Interviewer: What surface of the target does the binder cover?

Designer: A largely helical face of a Mollyvirus tail protein, where charged side chains mix with hydrophobic ones. The binder is a nanobody. Every structure and outcome here is computed, with nothing measured.

Interviewer: We number sequentially along each chain, without an antibody scheme. The target is: MLAVRLPKNLTKKVRALKKLANLNEEFVEENIKAFAEMFYDRLMLHIENQDLGWRPLSTDYLEWKRSEGKSTKIWVKDGVLQKEIKLMRITDENLWFVGIDGTATYPDSDIPVSMIAAVMEYGSPSKGIPARPLFRPSRQEVIKEIKVIIERNNQRFLAKLKKEIG

The starting nanobody is: QVQLQESGGGLVQPGGSLRLSCAASGRTSSYYIMSWFRQAPGKEREFVATAYRFSGLTFYADSVQGRFTVSRDNAKNTVYLQMNSLKPEDTAVYYCAISSRGYSEDDVAYWGQGTQVTVSS

That is the current lead for now. Would adopting a variant with p.Tyr32Trp in CDR1 and p.Phe59Trp in CDR2 improve predicted binding?

Designer: No, it's a setback. Binder Tyr32 rests on target Asp41 and Leu45 and hydrogen bonds to Arg42, while binder Phe59 touches target Ala34 and Ile149. With both tryptophans, no reliable pose emerges. The larger rings may crowd the interface, though neither can be singled out.

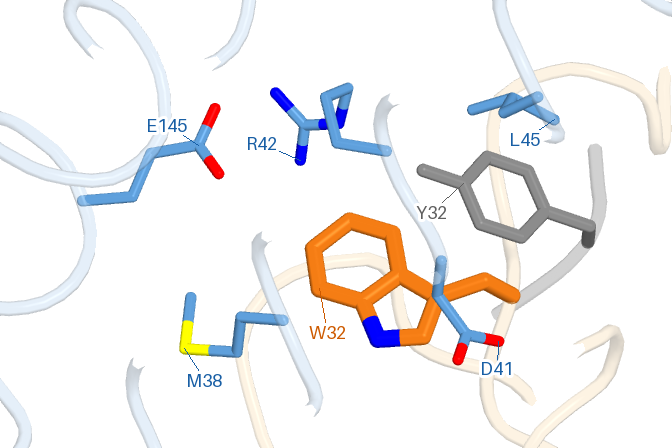
The p.Tyr32Trp swap near target Asp41, Arg42 and Leu45, with the old side chain gray, the new one orange and target residues blue. Throughout, dashed lines are the polar contacts of just the one model drawn; the discussion ignores those that don't recur across predictions.

Interviewer: Imagine changing only p.Tyr103Lys, in CDR3. How would predicted affinity compare?

Designer: It would be lower. The tyrosine lies against target Ile149, and the lysine variant has no dependable placement. A flexible, charged side chain is probably a poor partner for that hydrophobic spot.

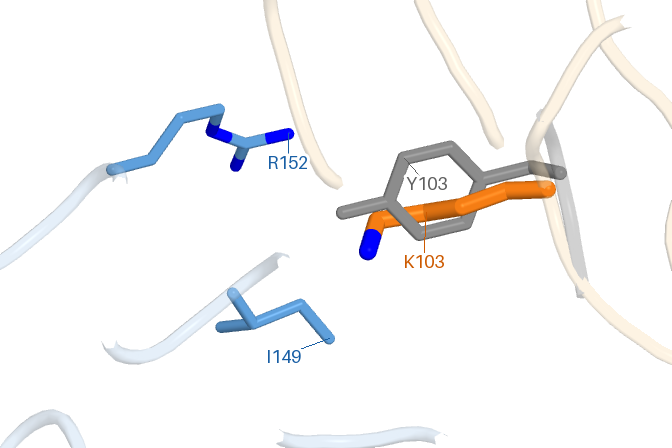
The p.Tyr103Lys swap, overlaid on the earlier pose, near target Ile149 and Arg152.

Interviewer: Do p.Tyr52Met and p.Phe59Leu, both in CDR2, strengthen modelled binding?

Designer: No, it gets weaker. Binder Tyr52 covers target Met38 and Asp41, and binder Phe59 meets target Ala34 and Ile149. Without both rings, the pose is uncertain. Hydrophobic character alone may not replace their flat shapes, but the two effects can't be separated.

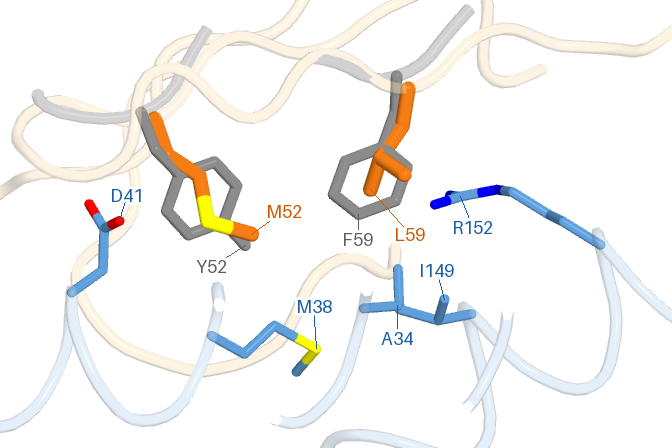
The p.Tyr52Met and p.Phe59Leu swaps near target Ala34, Met38, Asp41 and Ile149.

Interviewer: Would p.Leu57Ile, in CDR2, improve on the current lead?

Designer: No, it's a predicted setback. The leucine leans on target Glu37, and the isoleucine variant can't be placed with confidence. Isoleucine branches closer to the backbone, which might disturb the loop, but that contact alone doesn't explain the loss.

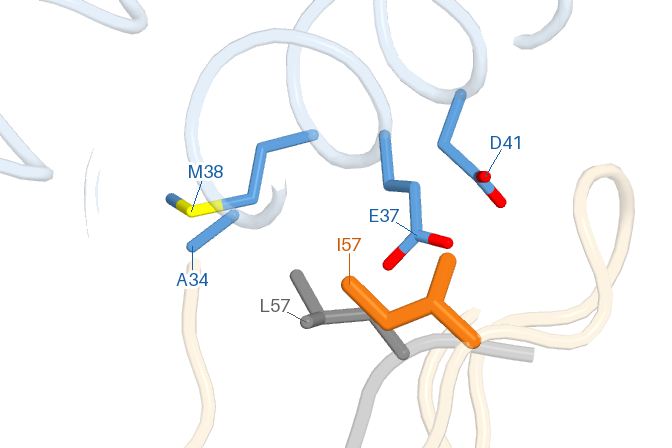
The p.Leu57Ile swap near target Glu37 and Met38.

Interviewer: Picture p.Phe54Thr in CDR2 with p.Arg101Ser in CDR3. How does affinity compare?

Designer: It's predicted to be lower. Binder Phe54 nestles against target Tyr40, Asp41, Met44 and Leu45, with a backbone hydrogen bond to Asp41. Binder Arg101 only grazes target Arg42 and Glu145. The variant has no convincing pose. Threonine would cover much less of that patch than the ring does, though either swap could be responsible.

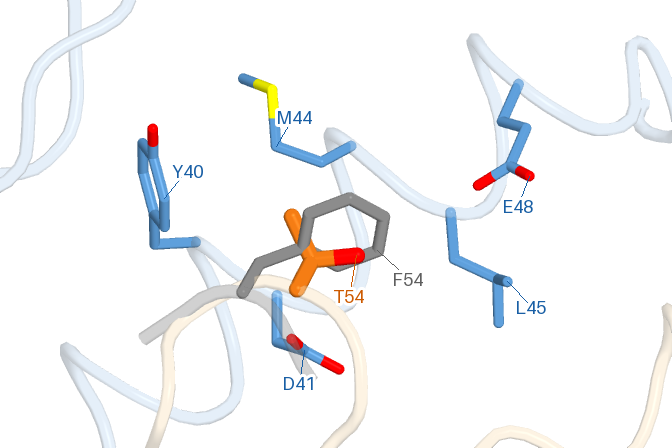
The p.Phe54Thr swap near target Tyr40, Asp41, Met44 and Leu45.

Interviewer: Does p.Arg53Glu, in CDR2, strengthen binding?

Designer: No, modelled binding weakens. The arginine forms a salt bridge with target Glu48, and its backbone hydrogen bonds to target Asp41. With glutamate, no clear pose remains. Reversing the charge likely turns attraction into repulsion.

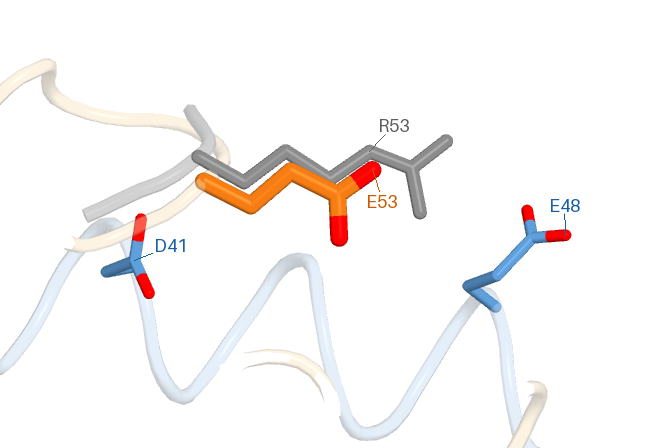
The p.Arg53Glu swap near target Asp41 and Glu48.

Interviewer: Would taking p.Tyr52Arg and p.Phe54Val together give a better predicted binder?

Designer: No, that's a step back. These CDR2 rings cover the target's helical face from Met38 to Leu45, and the model can't confidently place the variant. Arginine might in principle pair with target Asp41, but losing both rings probably costs too much packing. Each swap's share is unknown.

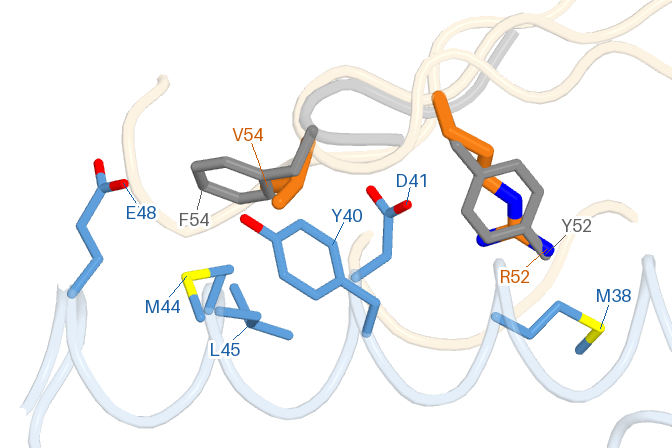
The p.Phe54Val and p.Tyr52Arg swaps, overlaid on the earlier pose, near target Met38, Tyr40, Asp41, Met44 and Leu45.

Interviewer: Suppose the only difference is p.Arg101Gln. Where does predicted affinity land?

Designer: Below the current lead's. The arginine merely brushes target Arg42 and Glu145, yet glutamine leaves the pose unresolved. Such light contact doesn't account for that, though the positive charge may matter near the glutamate.

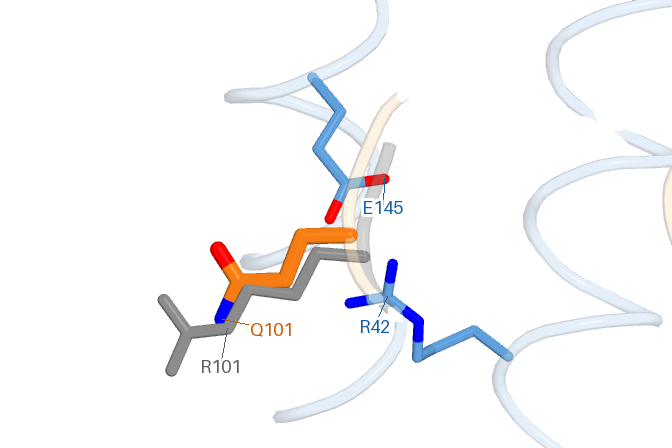
The p.Arg101Gln swap near target Arg42 and Glu145.

Interviewer: Do p.Tyr32Phe and p.Leu57Ile together strengthen binding?

Designer: No, it's predicted to weaken, with no trustworthy pose. Phenylalanine lacks the hydroxyl available for binder Tyr32's hydrogen bond to target Arg42. But the isoleucine swap, beside target Glu37, already loses on its own, so we learn little about phenylalanine.

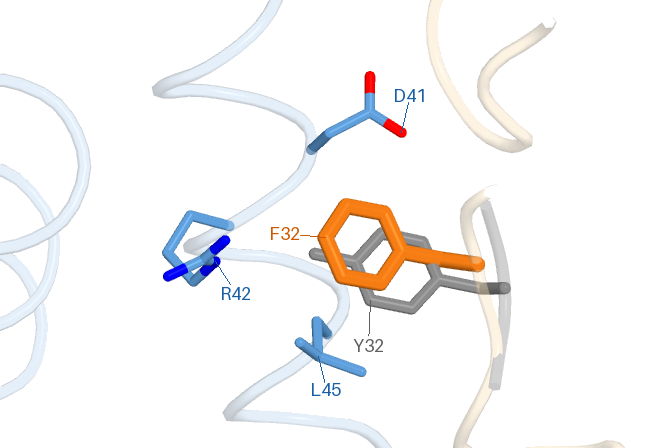
The p.Tyr32Phe swap, overlaid on the earlier pose, near target Asp41, Arg42 and Leu45.

Interviewer: Would replacing the current lead with the p.Tyr32Ser variant improve things?

Designer: Yes, it's a large predicted improvement, and this becomes the current lead. Serine gives up the hydrogen bond to target Arg42, makes one to Asp41 and still touches Leu45. Binder Ser55 trades a hydrogen bond with target Asp41 for one with the backbone of Glu37. Binder Arg101 gains a salt bridge to target Glu141, although it also comes close to the like-charged Arg42. My inference is that a small polar residue lets the loops settle better than a bulky ring does.

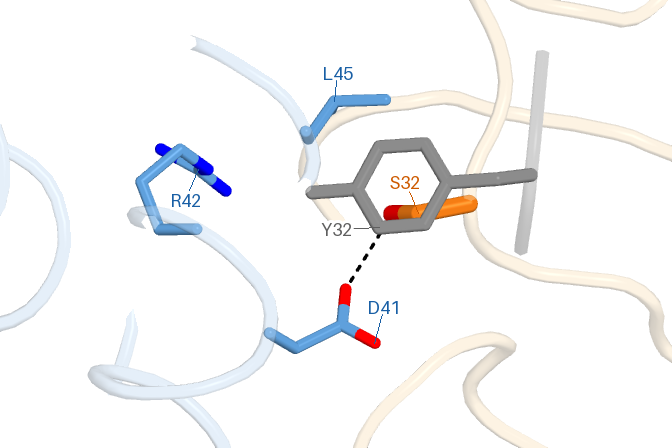
The p.Tyr32Ser swap near target Asp41, Arg42 and Leu45.

Interviewer: Imagine that lead with just p.Arg53Tyr. How would affinity compare?

Designer: It's predicted to be far lower. Tyrosine can't reproduce the salt bridge to target Glu48, and the variant has no credible pose. Since both an acidic and a neutral replacement lose, the arginine's positive charge probably matters.

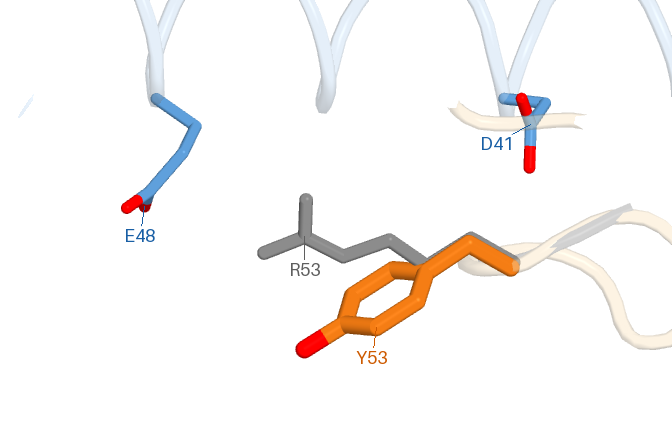
The p.Arg53Tyr swap near target Asp41 and Glu48.

Interviewer: Does p.Tyr31Arg, in CDR1, strengthen modelled binding?

Designer: No, it gets much weaker. The tyrosine only skims target Leu45, yet with arginine the placement becomes unreliable. The contacts don't explain this, although the ring might support the loop's shape.

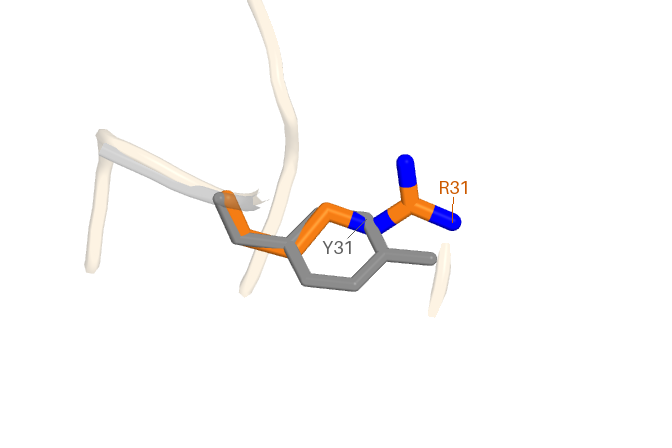
The p.Tyr31Arg swap, with no target residue close enough to be drawn.

Interviewer: Would a variant with p.Ser30Phe in CDR1 and p.Tyr103Phe in CDR3 be an advance?

Designer: Yes, it's a predicted improvement, and the current lead takes both swaps. Binder Ser30 hardly reaches target Leu45 and Asn49, whereas Phe30 rests on Asn49, and binder Ser29 gains a hydrogen bond to that same asparagine. Binder Phe103 stays against target Ile149 but loses the hydrogen bond that the tyrosine makes to Arg152 in the outgoing lead. Added CDR1 contact may outweigh that loss, but neither swap can take the credit alone.

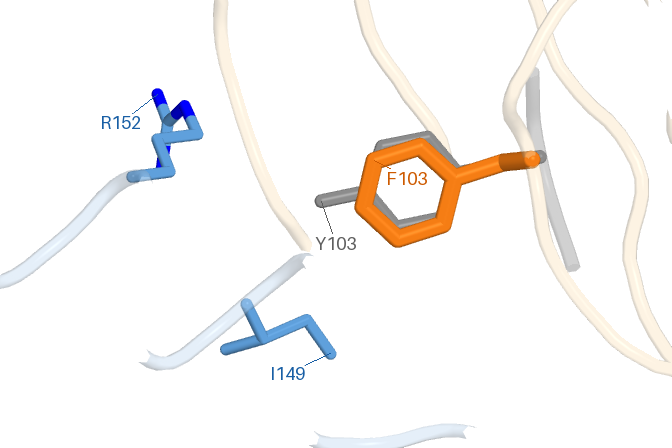
The p.Tyr103Phe swap near target Ile149 and Arg152.

Interviewer: Consider a version differing only by p.Tyr52Asn. What is its expected affinity?

Designer: Far lower. The tyrosine spreads over target Met38 and Asp41, and the asparagine variant finds no well-supported pose. A short amide probably can't supply that broad packing. The methionine and arginine variants fit this reading, though each carries another swap.

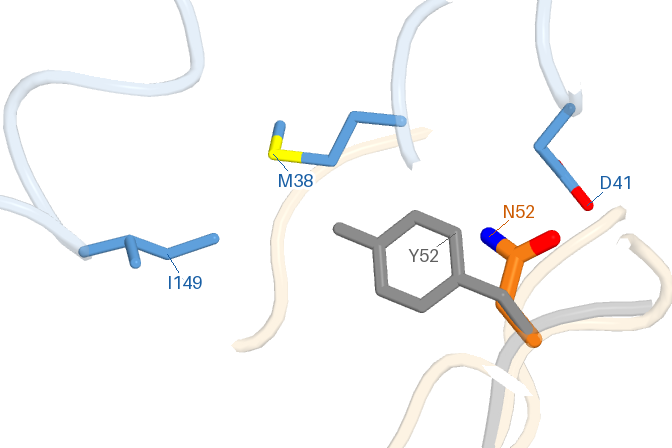
The p.Tyr52Asn swap, overlaid on the earlier pose, near target Met38 and Asp41.

Interviewer: Does p.Phe59Tyr strengthen binding?

Designer: Yes, modelled binding strengthens, and this is now the current lead. The phenylalanine at this stage touches only target Ile149. Tyrosine keeps that contact, extends to Arg152 and Asn153, and hydrogen bonds to Asn153. Binder Tyr60 loses a backbone hydrogen bond to target Arg152. Keeping the ring while adding a hydroxyl seems to suit a hydrophobic spot with a polar rim.

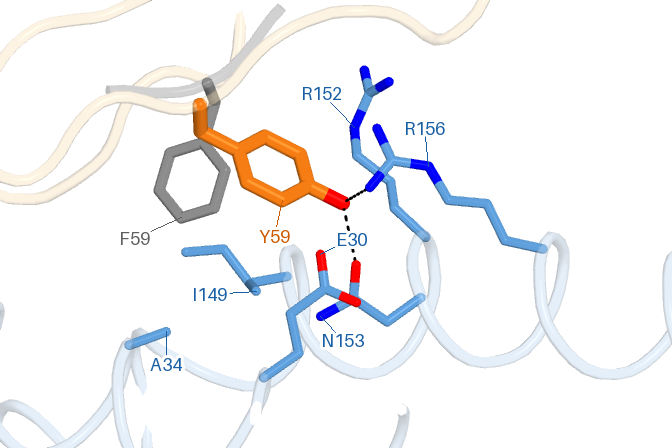
The p.Phe59Tyr swap near target Ile149, Arg152 and Asn153.

Interviewer: Would moving to the p.Phe30Lys variant improve the prediction?

Designer: No, it's a setback. Phenylalanine sits against target Asn49, while lysine makes only glancing contact with Leu45 and Asn49, much as serine does. That suggests the ring's packing is useful here.

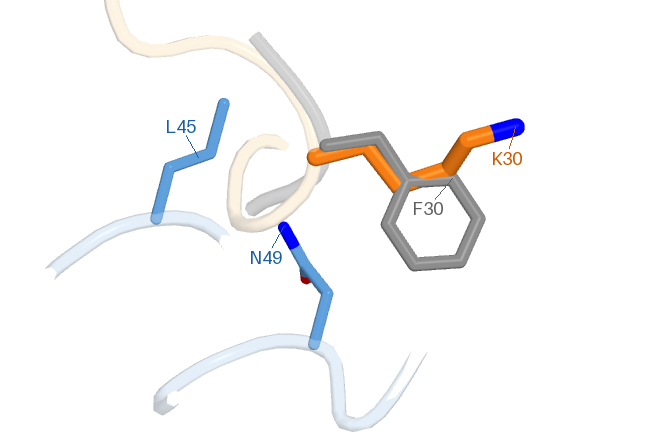
The p.Phe30Lys swap near target Leu45 and Asn49.

Interviewer: Imagine p.Ala109Asp alone, in CDR3. How would predicted affinity compare?

Designer: It would be lower. Neither side chain has lasting contact with the target. Elsewhere, binder Phe103 gains contact with target Arg152, while binder Tyr59 comes off target Ile149. The effect is presumably indirect, perhaps through the shape of CDR3.

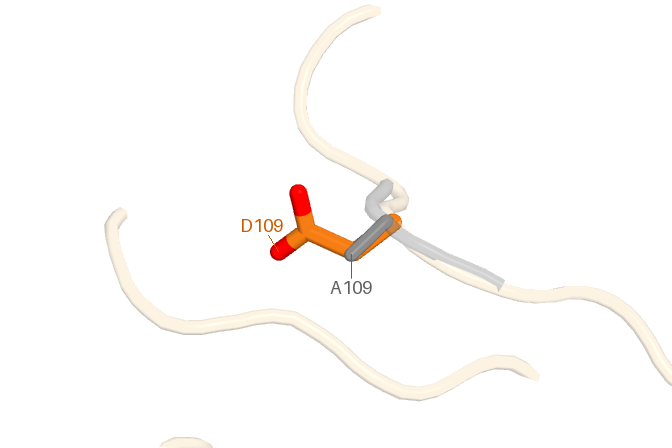
The p.Ala109Asp swap, with no target residue close enough to be drawn.

Interviewer: Which design comes out best overall?

Designer: The one carrying p.Ser30Phe, p.Tyr32Ser, p.Phe59Tyr and p.Tyr103Phe. It is predicted to bind far better than the start, with a confidently modelled interface. Its sequence is: QVQLQESGGGLVQPGGSLRLSCAASGRTSFYSIMSWFRQAPGKEREFVATAYRFSGLTYYADSVQGRFTVSRDNAKNTVYLQMNSLKPEDTAVYYCAISSRGFSEDDVAYWGQGTQVTVSS

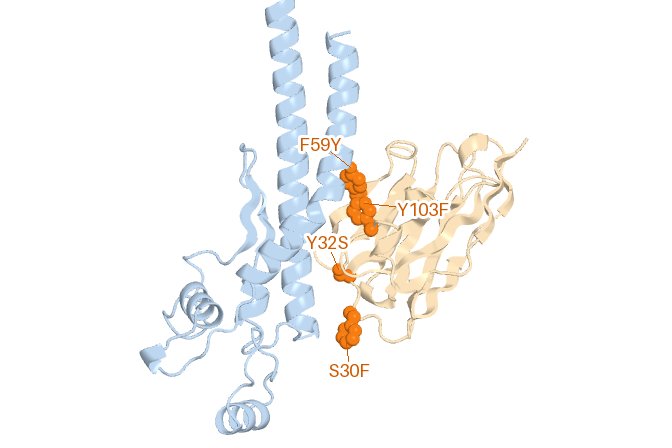
The final complex, with the target pale blue, the binder pale orange and the side chains that differ from the start as orange spheres.

Interviewer: So what does this target want from a binder?

Designer: The predictions favor an interface centered on target Asp41, which takes hydrogen bonds from binder Ser32 and the backbone of binder residues 53 to 55. Around it, they favor binder Tyr52 over target Met38, Leu57 against Glu37 and Met38, and Phe54 across Tyr40, Met44 and Leu45, though that last ring is only ever replaced alongside another swap.

They also favor positive charge facing the target's glutamates, with binder Arg53 at Glu48 and Arg101 at Glu141 and Glu145. Toward the edges, rings do well: binder Phe30 on target Asn49, Phe103 on Ile149, and Tyr59 on Ile149 with a hydrogen bond to Asn153. The binder's framework adds a salt bridge from Asp62 to target Arg156.

On the binder, the predictions argue against a bulky ring at 32, removing either of those arginines, shrinking Tyr52, isoleucine at 57 and lysine at 30 or 103. They also disfavor arginine at 31 and aspartate at 109, even though those positions have little or no contact with the target.